Recognition of the toxin YafQ by an antibody Fv

The starting design was an antibody Fv modelled against a largely helical face of YafQ, a bacterial mRNA interferase toxin.

Target sequence: MRQPRYSSQFKRDVKSAQKRGKDMNKLKVLMRLLIDNRPLPANYQDHLLRGEWKAFRDAHIEPDWLLIYKVVGDVVRFERTGRHSDLFDE

Starting design: VH: QVQLQQSGPGLVKPSQTLSLTCGISGDSVSSTESTWNWLRQSPSRGLEWLGRTFYFIGWQNDYAVSMKSRITINPDTSRNQFSLQLNSVTPEDTAVYYCARSRLPFGGIPIYYDMVWGRGTLVTVSS VL: QSVLTQPPSASGTPGQRVTISCSGSSSNIGGNPVNWYQQVPGKPPKLLIYYNDVRHSGVSDRFSGSKSGTSASLAISGLQSEDEADYYCEAWDSSLRSYVFGGGTKLTVL

A model of the two together, with the target as the first chain:
Amino acid sequence: MRQPRYSSQFKRDVKSAQKRGKDMNKLKVLMRLLIDNRPLPANYQDHLLRGEWKAFRDAHIEPDWLLIYKVVGDVVRFERTGRHSDLFDE
Amino acid sequence: QVQLQQSGPGLVKPSQTLSLTCGISGDSVSSTESTWNWLRQSPSRGLEWLGRTFYFIGWQNDYAVSMKSRITINPDTSRNQFSLQLNSVTPEDTAVYYCARSRLPFGGIPIYYDMVWGRGTLVTVSS
Amino acid sequence: QSVLTQPPSASGTPGQRVTISCSGSSSNIGGNPVNWYQQVPGKPPKLLIYYNDVRHSGVSDRFSGSKSGTSASLAISGLQSEDEADYYCEAWDSSLRSYVFGGGTKLTVL
């Protein structure tokens, strides 16, 4: 199992998603897979990011609900979550 | 094997606060795998989810929008239980009230999900 | 009025296949997984199907679930007398920020 870490912005992002009516169980499922070091189903479209987000990964909870995270050794860091426009705009 | 033991009065007067408690054995109220729900069921309104409390990056609560102004759900880690308080009740709040644990344990693919209900408590709101 | 729509009743004879529909909207079934519960009179609901089509542990393979668009369906094949119960669908609703249920379907085995 990996050790979870949460950025301050991630904690705020979670509250924002909750206020938008998002099902927190969907986020918990993906985070649980990552903490357990389990293969992600293909529909998450998990992939490496580039540029300023180099070494971070992006997985899709929904088409426009993303999780940005990084794995270093046995630690998984949850950095951001939210809509494309909120995370990458721009 | 989780077991849920509900307690609280079966009769509440209008305008008062309905208070129920759900004791937990076989799990911890602070388990990060588990979410602690209150629901109710009546002939006129059917099944209704009222809200939940859970530990995920600290203690979190979700309340149904319809109940938000009147409801409080609290964990009690020292007694391993969680409670429901519903303020300003009316006869329309008469129902069988359930506590329930939903759980996302790790397992194969697809993700395993479990939901265990308490036996229910009939609460009547009447003068 | 329940948020999710189910027929109030369904019936069949032993050995038949019965389906129970559950109709919702884009804010619930359209974007979120569906669970199904069985309730025998005098008892609390029991989880049958979660995540649209996954049978809960110990549930007979005669039960199956499916989802298409904003609708879901529970199918019971090889109908048996013990299948006589009330059946409810459930999904998260993003607009109401809550789990929402169907009104229930009373299944009678003739």

The binding outcomes were computed from predicted structures, and neither was measured. Numbering is sequential along each chain; binder residues are marked heavy or light, and all others belong to the target.

Heavy Phe56 and Ile57, in CDR-H2, lay against the target's helices, while heavy Leu104, Phe106 and Ile111, in CDR-H3, covered the area around target Val29, Arg32 and Leu33. The light chain met the target loop from Gly21 to Asp23 through CDR-L3 and hydrogen-bonded to Lys26 through CDR-L1. This design was the first lead.

1. The first design combined heavy Thr32Ser, heavy Phe56Leu and light Ser94Asn. The threonine backbone had bonded to target Arg32, the phenylalanine had rested on Leu27, Lys28 and Met31, and the serine had bonded to the Gly21 backbone. Following these replacements, the complex was predicted to be less stable. No reliable pose emerged, so the contacts offered no explanation.

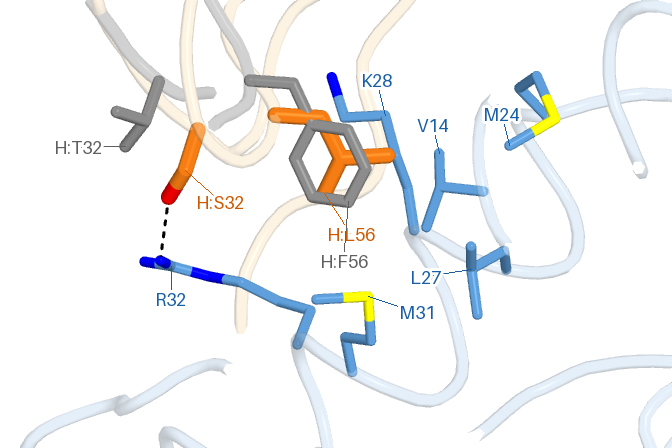
Heavy Phe56Leu and Thr32Ser near target Leu27, Lys28, Met31 and Arg32, with old side chains gray, new ones orange and target residues blue. Each close-up shows one of several predicted models, with close polar atoms joined by dashes; the text goes by what most predictions agree on, which may be fewer bonds.

2. Heavy Thr32Ser was next joined by heavy Ser102Glu and Ile109Lys. The threonine backbone had bonded to target Arg32, the serine had lacked a steady partner, and the isoleucine had grazed Arg38. Set against the current lead, the variant showed superior predicted binding, and all three replacements were kept. Heavy Glu102 hydrogen-bonded to target Asn25, against which heavy Leu104 now also settled, while heavy Ser32 and Lys109 made little or no contact. A carboxylate able to reach the asparagine amide was a plausible source of the gain, though it was not tested alone.

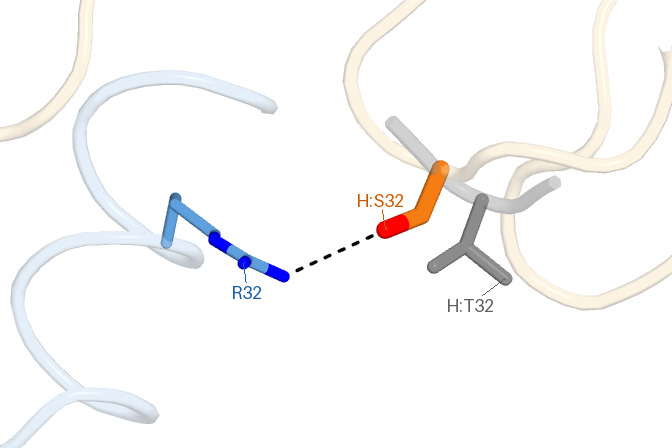
Heavy Thr32Ser beside target Arg32.

3. Heavy Arg52Asp and light Tyr51Phe replaced an arginine salt-bridged to target Asp23 and a tyrosine that brushed Val29. The variant seemed, in the model, to bind far less strongly than the current lead. It adopted a different pose, with heavy Asp52 paired to target Lys19 and light Phe51 against Gly21. Losing the charge complement to Asp23 may have unseated the original arrangement.

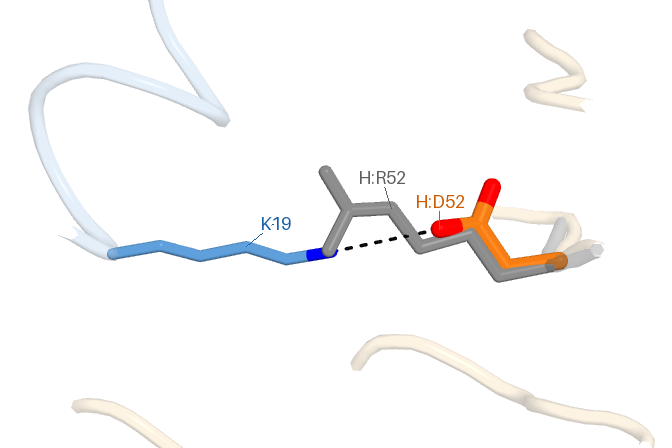
Heavy Arg52Asp with target Lys19, the old binder superimposed on the new pose.

4. Heavy Ser32Gly was paired with light Arg97Glu. The serine had lightly touched target Lys28 and Arg32; the arginine had bonded to the Gln18 backbone and lain against Lys19 and Gly21. After these replacements, the modelled complex was far less stable. The binder could not be placed with confidence, leaving both added loop flexibility and charge reversal as possible causes.

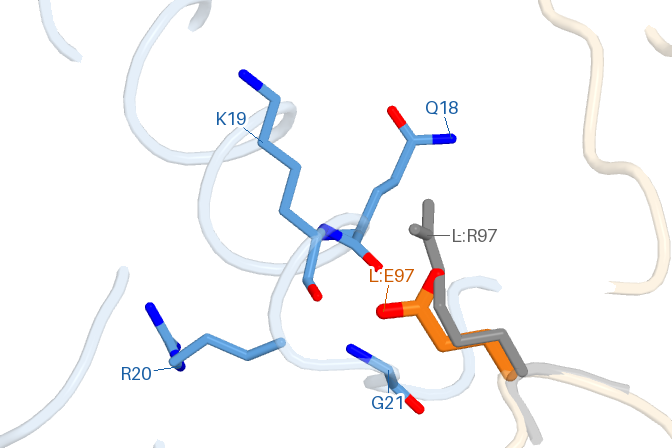
Light Arg97Glu near target Gln18 to Gly21, the variant superimposed on the earlier pose.

5. Heavy Leu104Asp and Phe106Tyr altered a leucine packed against target Asn25 and Lys28 and a phenylalanine resting on Arg32. Compared with the current lead, the variant was far inferior in predicted binding. No dependable pose was found. Burying a carboxylate in place of leucine would probably be costly, although the added hydroxyl may have contributed.

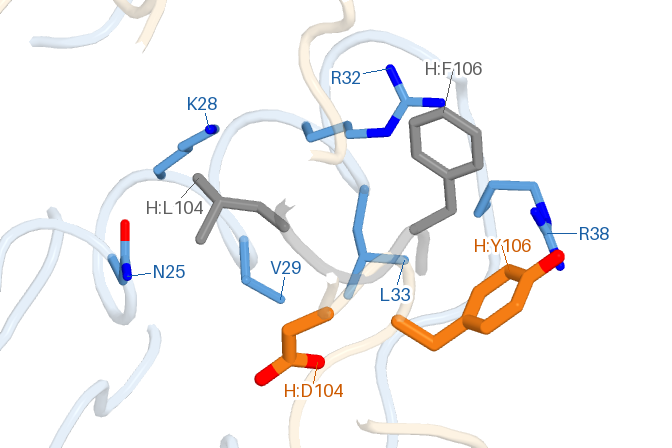
Heavy Leu104Asp and Phe106Tyr with target Asn25, Lys28, Val29 and Arg32.

6. Heavy Gly107Tyr came with light Trp92Phe. The glycine had made no consistent contact, whereas the tryptophan had bonded to the target Gly21 backbone and covered Asp23. The prediction was that this variant bound much less strongly than the current lead. Heavy Tyr107 only skimmed target Leu33 and Arg38, and light Phe92 lay along Gly21, Lys22 and Asp23 without the hydrogen bond. The missing indole donor could have mattered, as could the loss of glycine's backbone freedom.

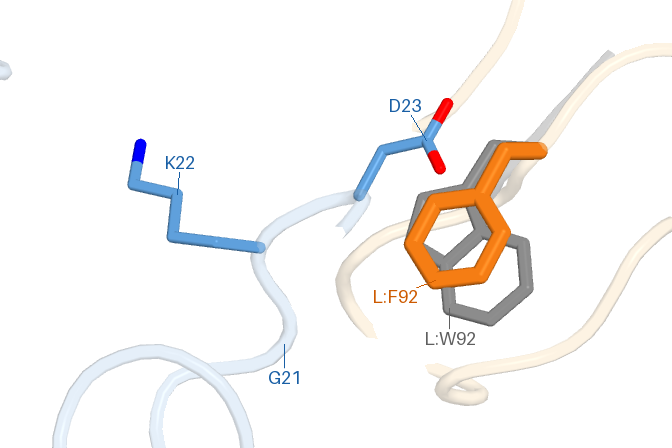
Light Trp92Phe with target Gly21, Lys22 and Asp23.

7. Heavy Leu104Asn and light Tyr51Phe changed the leucine over target Asn25 and Lys28 and the tyrosine at the edge of Val29. With these replacements, the complex was computed to be less stable. Heavy Asn104 rested on target Val29 instead, and light Phe51 had no lasting contact. New hydrogen bonds, from the heavy Ser34 backbone to target Lys28 and from heavy Thr35 to Asn25, apparently did not make up for the lost packing.

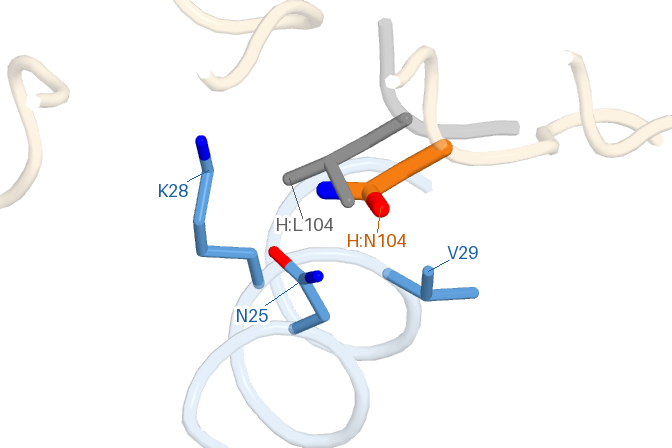
Heavy Leu104Asn among target Asn25, Lys28 and Val29.

8. Heavy Ser34Asp and Leu104Lys replaced a serine that grazed target Lys28 and the leucine lying on Asn25 and Lys28. Against the current lead, predicted binding proved far inferior. The pose was unresolved. Acidic, neutral polar and basic replacements of heavy Leu104 had now all accompanied losses, suggesting a need for a nonpolar side chain, though each had come with a second change.

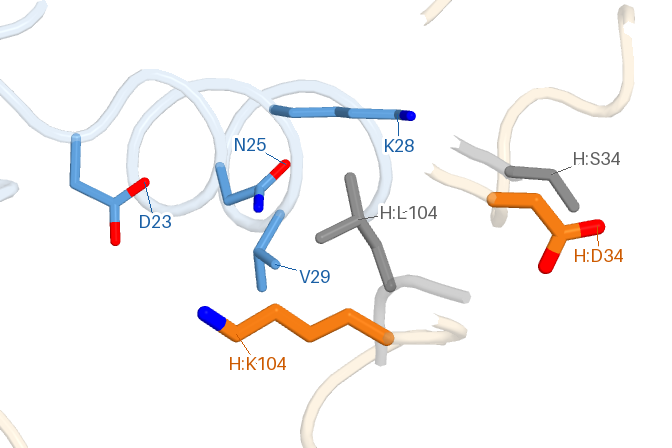
Heavy Leu104Lys and Ser34Asp with target Asp23, Asn25, Lys28 and Val29.

9. Heavy Phe56Leu was combined with light Gly31Arg. The phenylalanine had covered target Leu27, Lys28 and Met31, and the glycine backbone had bonded to Lys26. The modelled variant seemed to bind about as strongly as the current lead, which was retained. Heavy Leu56 still met target Lys28 and Met31; light Arg31 kept the backbone bond but brought its charge near Lys22. The backbones of heavy Ser34 and Asn61 gained bonds to target Lys28 and Gln18, while heavy Thr35 lost its bond to Lys28. These changes may have cancelled out.

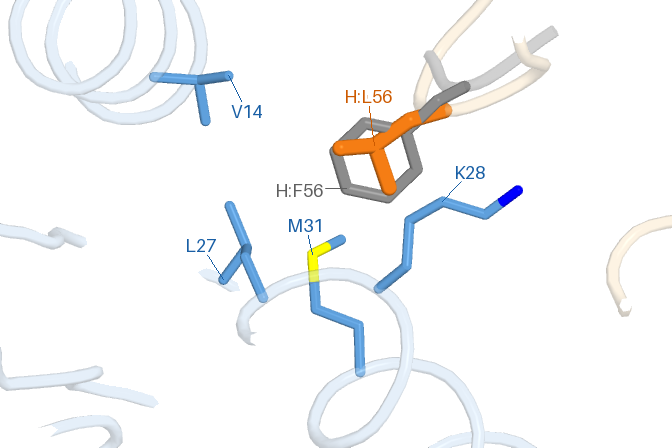
Heavy Phe56Leu with target Val14, Leu27, Lys28 and Met31.

10. Heavy Phe54Val, Gln60Trp and Asn61Phe reshaped CDR-H2. The phenylalanine had leaned on target Lys28, the glutamine had brushed Lys15 and Gln18, and the asparagine had just reached Gln18. Following the three replacements, the predicted complex was less stable. Heavy Trp60 found target Val14 and Met24, but heavy Val54 and Phe61 made only glancing contacts, and heavy Phe56 left Leu27. The packing lost may have outweighed the packing gained.

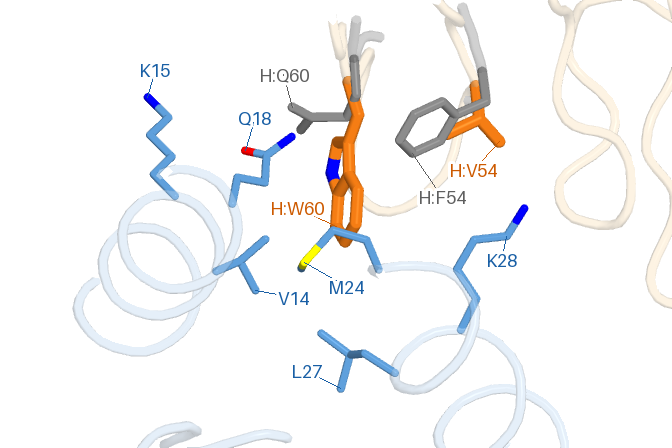
Heavy Gln60Trp and Phe54Val with target Val14, Gln18, Met24 and Lys28.

11. Heavy Ile57Trp and light Asn32Glu replaced an isoleucine seated on target Tyr6, Phe10 and Lys11 and an asparagine bonded to Lys26. Set beside the current lead, the variant had inferior computed binding. The tryptophan additionally reached Val14, while the glutamate scarcely met Lys26. The pose shifted, adding packing at Asn25 and Met24 but breaking the hydrogen bonds of heavy Thr35, Asp62 and Glu102. The bulky indole may have pushed the binder out of register.

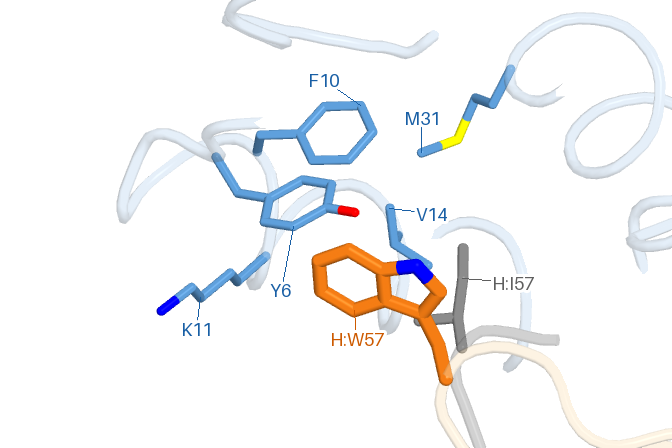
Heavy Ile57Trp with target Tyr6, Phe10, Lys11 and Val14, the old binder superimposed on the new pose.

12. Light Ser94Asn and Arg97Ser both fell in CDR-L3. The serine had touched target Gly21 and bonded to its backbone; the arginine had bonded to the Gln18 backbone and lain across Lys19 and Gly21. The variant was predicted to bind more strongly than the current lead and took its place. Both new side chains made only faint contacts, but light Trp92 gained packing on target Lys22, and the heavy Asn61 backbone bonded to Gln18. The contacts gave no clear reason, though a small neutral residue at light 97 may have let its neighbours settle against this basic stretch.

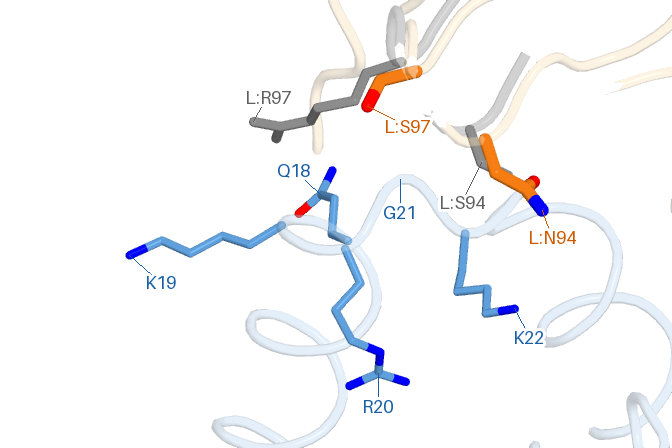
Light Arg97Ser and Ser94Asn along target Gln18 to Lys22.

13. Heavy Arg52His and light Asn94Arg exchanged the salt-bridge partner of target Asp23 and an asparagine that skirted Arg20, Gly21 and Lys22. After these replacements, the complex was predicted to be far less stable. No trustworthy pose resulted. Histidine, shorter than arginine and mostly uncharged, would be unlikely to sustain the bridge, although its effect was not isolated.

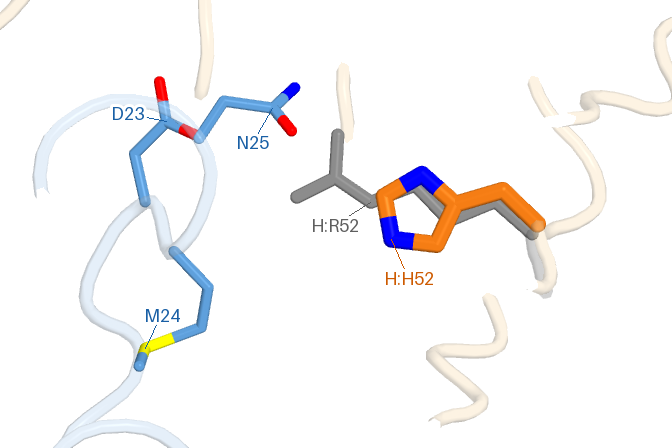
Heavy Arg52His with target Asp23, Met24 and Asn25.

14. Heavy Thr35Leu and Glu102Ser changed two residues hydrogen-bonded to target Asn25, the threonine also to Lys28. In comparison with the current lead, modelled binding was far inferior. The binder found no well-defined position. Leucine has no hydrogen-bonding side chain, and serine at heavy 102 had made no steady contact in the starting design, so Asn25 probably lost both partners.

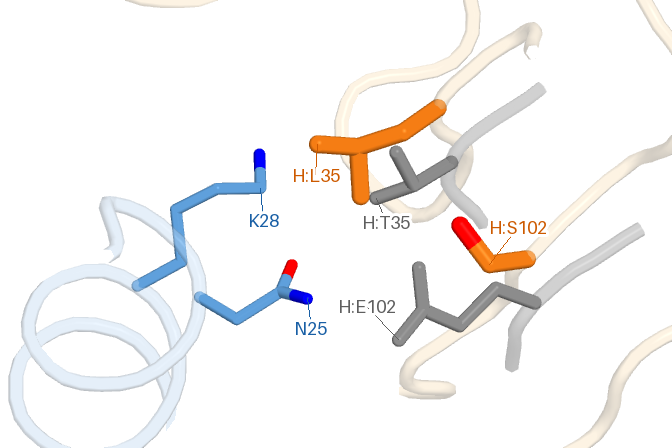
Heavy Thr35Leu and Glu102Ser with target Asn25 and Lys28.

15. Heavy Glu102Thr and Gly107Tyr replaced the glutamate bonded to target Asn25 and a glycine that grazed Leu33 and Arg38. It seemed from the prediction that the variant bound far less strongly than the current lead. Heavy Thr102 had no regular partner and heavy Tyr107 merely brushed target Arg38. The heavy Phe106 backbone gained a bond to Arg38, but heavy Glu33 lost its salt bridge to Arg32. Threonine was probably too short to reach Asn25, and tyrosine may have disturbed the loop.

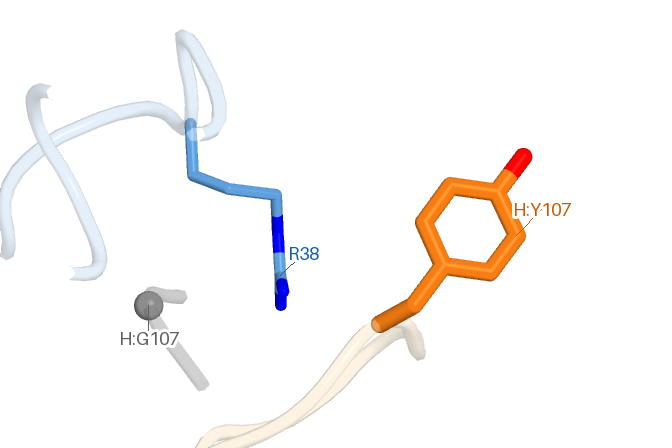
Heavy Gly107Tyr with target Arg38, the old binder superimposed on the new pose.

16. Heavy Arg52Ser and Ile57Leu altered the arginine paired with target Asp23 and the isoleucine on Tyr6, Phe10 and Lys11. Following these replacements, the computed complex was much less stable. Its geometry was too uncertain to read. Every removal of heavy Arg52 had now coincided with a large loss, which pointed to the salt bridge without excluding an effect of the leucine.

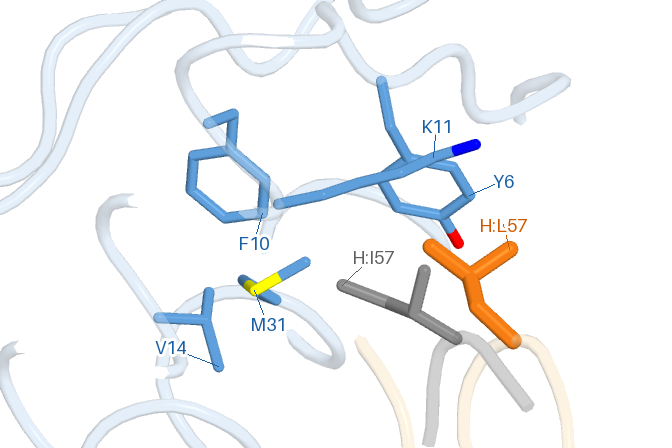
Heavy Ile57Leu near target Tyr6, Phe10, Lys11 and Met31, the variant superimposed on the earlier pose.

17. Heavy Phe56Leu was paired with light Asn94Arg. The phenylalanine had rested on target Leu27, Lys28 and Met31, and the asparagine had lightly touched Arg20, Gly21 and Lys22. Set against the current lead, the variant was superior in predicted binding, and both replacements were carried forward. Heavy Leu56 kept the ring's partners, and light Arg94 packed against target Gly21. The backbones of heavy Ser34 and Tyr55 bonded to target Lys28 as heavy Phe54 left it, and heavy Ile57 reached Met31. The smaller leucine may have allowed a closer fit, but both replacements had appeared in designs that brought no gain, so any benefit probably depended on context.

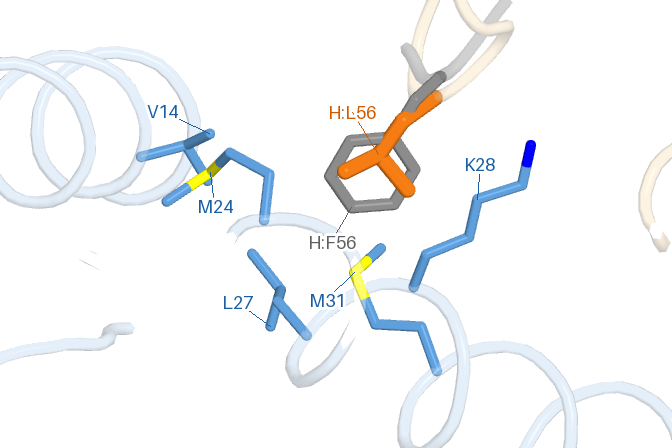
Heavy Phe56Leu with target Met24, Leu27, Lys28 and Met31.

18. Heavy Ser34Tyr and Leu56Tyr replaced the serine whose backbone bonded to target Lys28 and the leucine on Leu27, Lys28 and Met31. This variant was expected to bind far less strongly than the current lead. No convincing pose was obtained. Two large phenolic side chains may have crowded the space around Lys28.

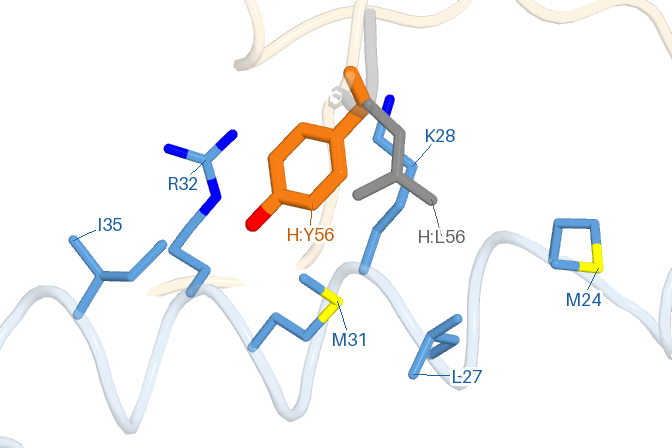
Heavy Leu56Tyr with target Leu27, Lys28, Met31 and Arg32.

Design 17 was the best overall, with far better predicted binding than the start. It carried heavy Thr32Ser, Phe56Leu, Ser102Glu and Ile109Lys, together with light Ser94Arg and Arg97Ser.

Final design: VH: QVQLQQSGPGLVKPSQTLSLTCGISGDSVSSSESTWNWLRQSPSRGLEWLGRTFYLIGWQNDYAVSMKSRITINPDTSRNQFSLQLNSVTPEDTAVYYCARERLPFGGKPIYYDMVWGRGTLVTVSS VL: QSVLTQPPSASGTPGQRVTISCSGSSSNIGGNPVNWYQQVPGKPPKLLIYYNDVRHSGVSDRFSGSKSGTSASLAISGLQSEDEADYYCEAWDRSLSSYVFGGGTKLTVL

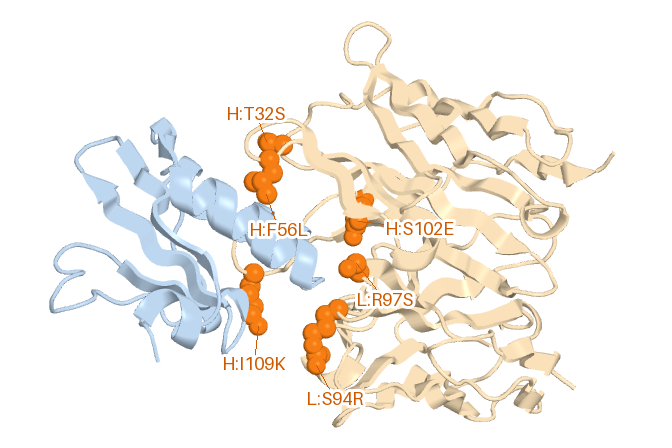
The whole final complex, with the target pale blue, the binder pale orange and side chains that differ from the start as orange spheres.

Because replacements were always made in groups, the preferences of single positions remained inferences. The predictions favored medium-sized aliphatic side chains against the target's helices: heavy Leu56 on Leu27, Lys28 and Met31, heavy Ile57 on Tyr6, Phe10 and Met31, and heavy Leu104 on Asn25, Lys28 and Val29. They also favored long charged side chains with specific partners, namely arginine at heavy 52 for target Asp23 and glutamate at heavy 102 for Asn25. Around these, the best model paired heavy Glu33 with target Arg32, offered backbone hydrogen bonds to Gln18, Lys26 and Lys28, and held the Gly21 loop with light Trp92, alongside a small neutral residue at light 97.

The predictions disfavored designs that removed heavy Arg52, shortened heavy Glu102, made heavy 104 polar or charged, or put tyrosine at heavy 56 or 107 or tryptophan at heavy 57. Although the site was rich in lysine and arginine, added acidic residues brought no general benefit. The only one retained formed a hydrogen bond to a neutral asparagine of the target.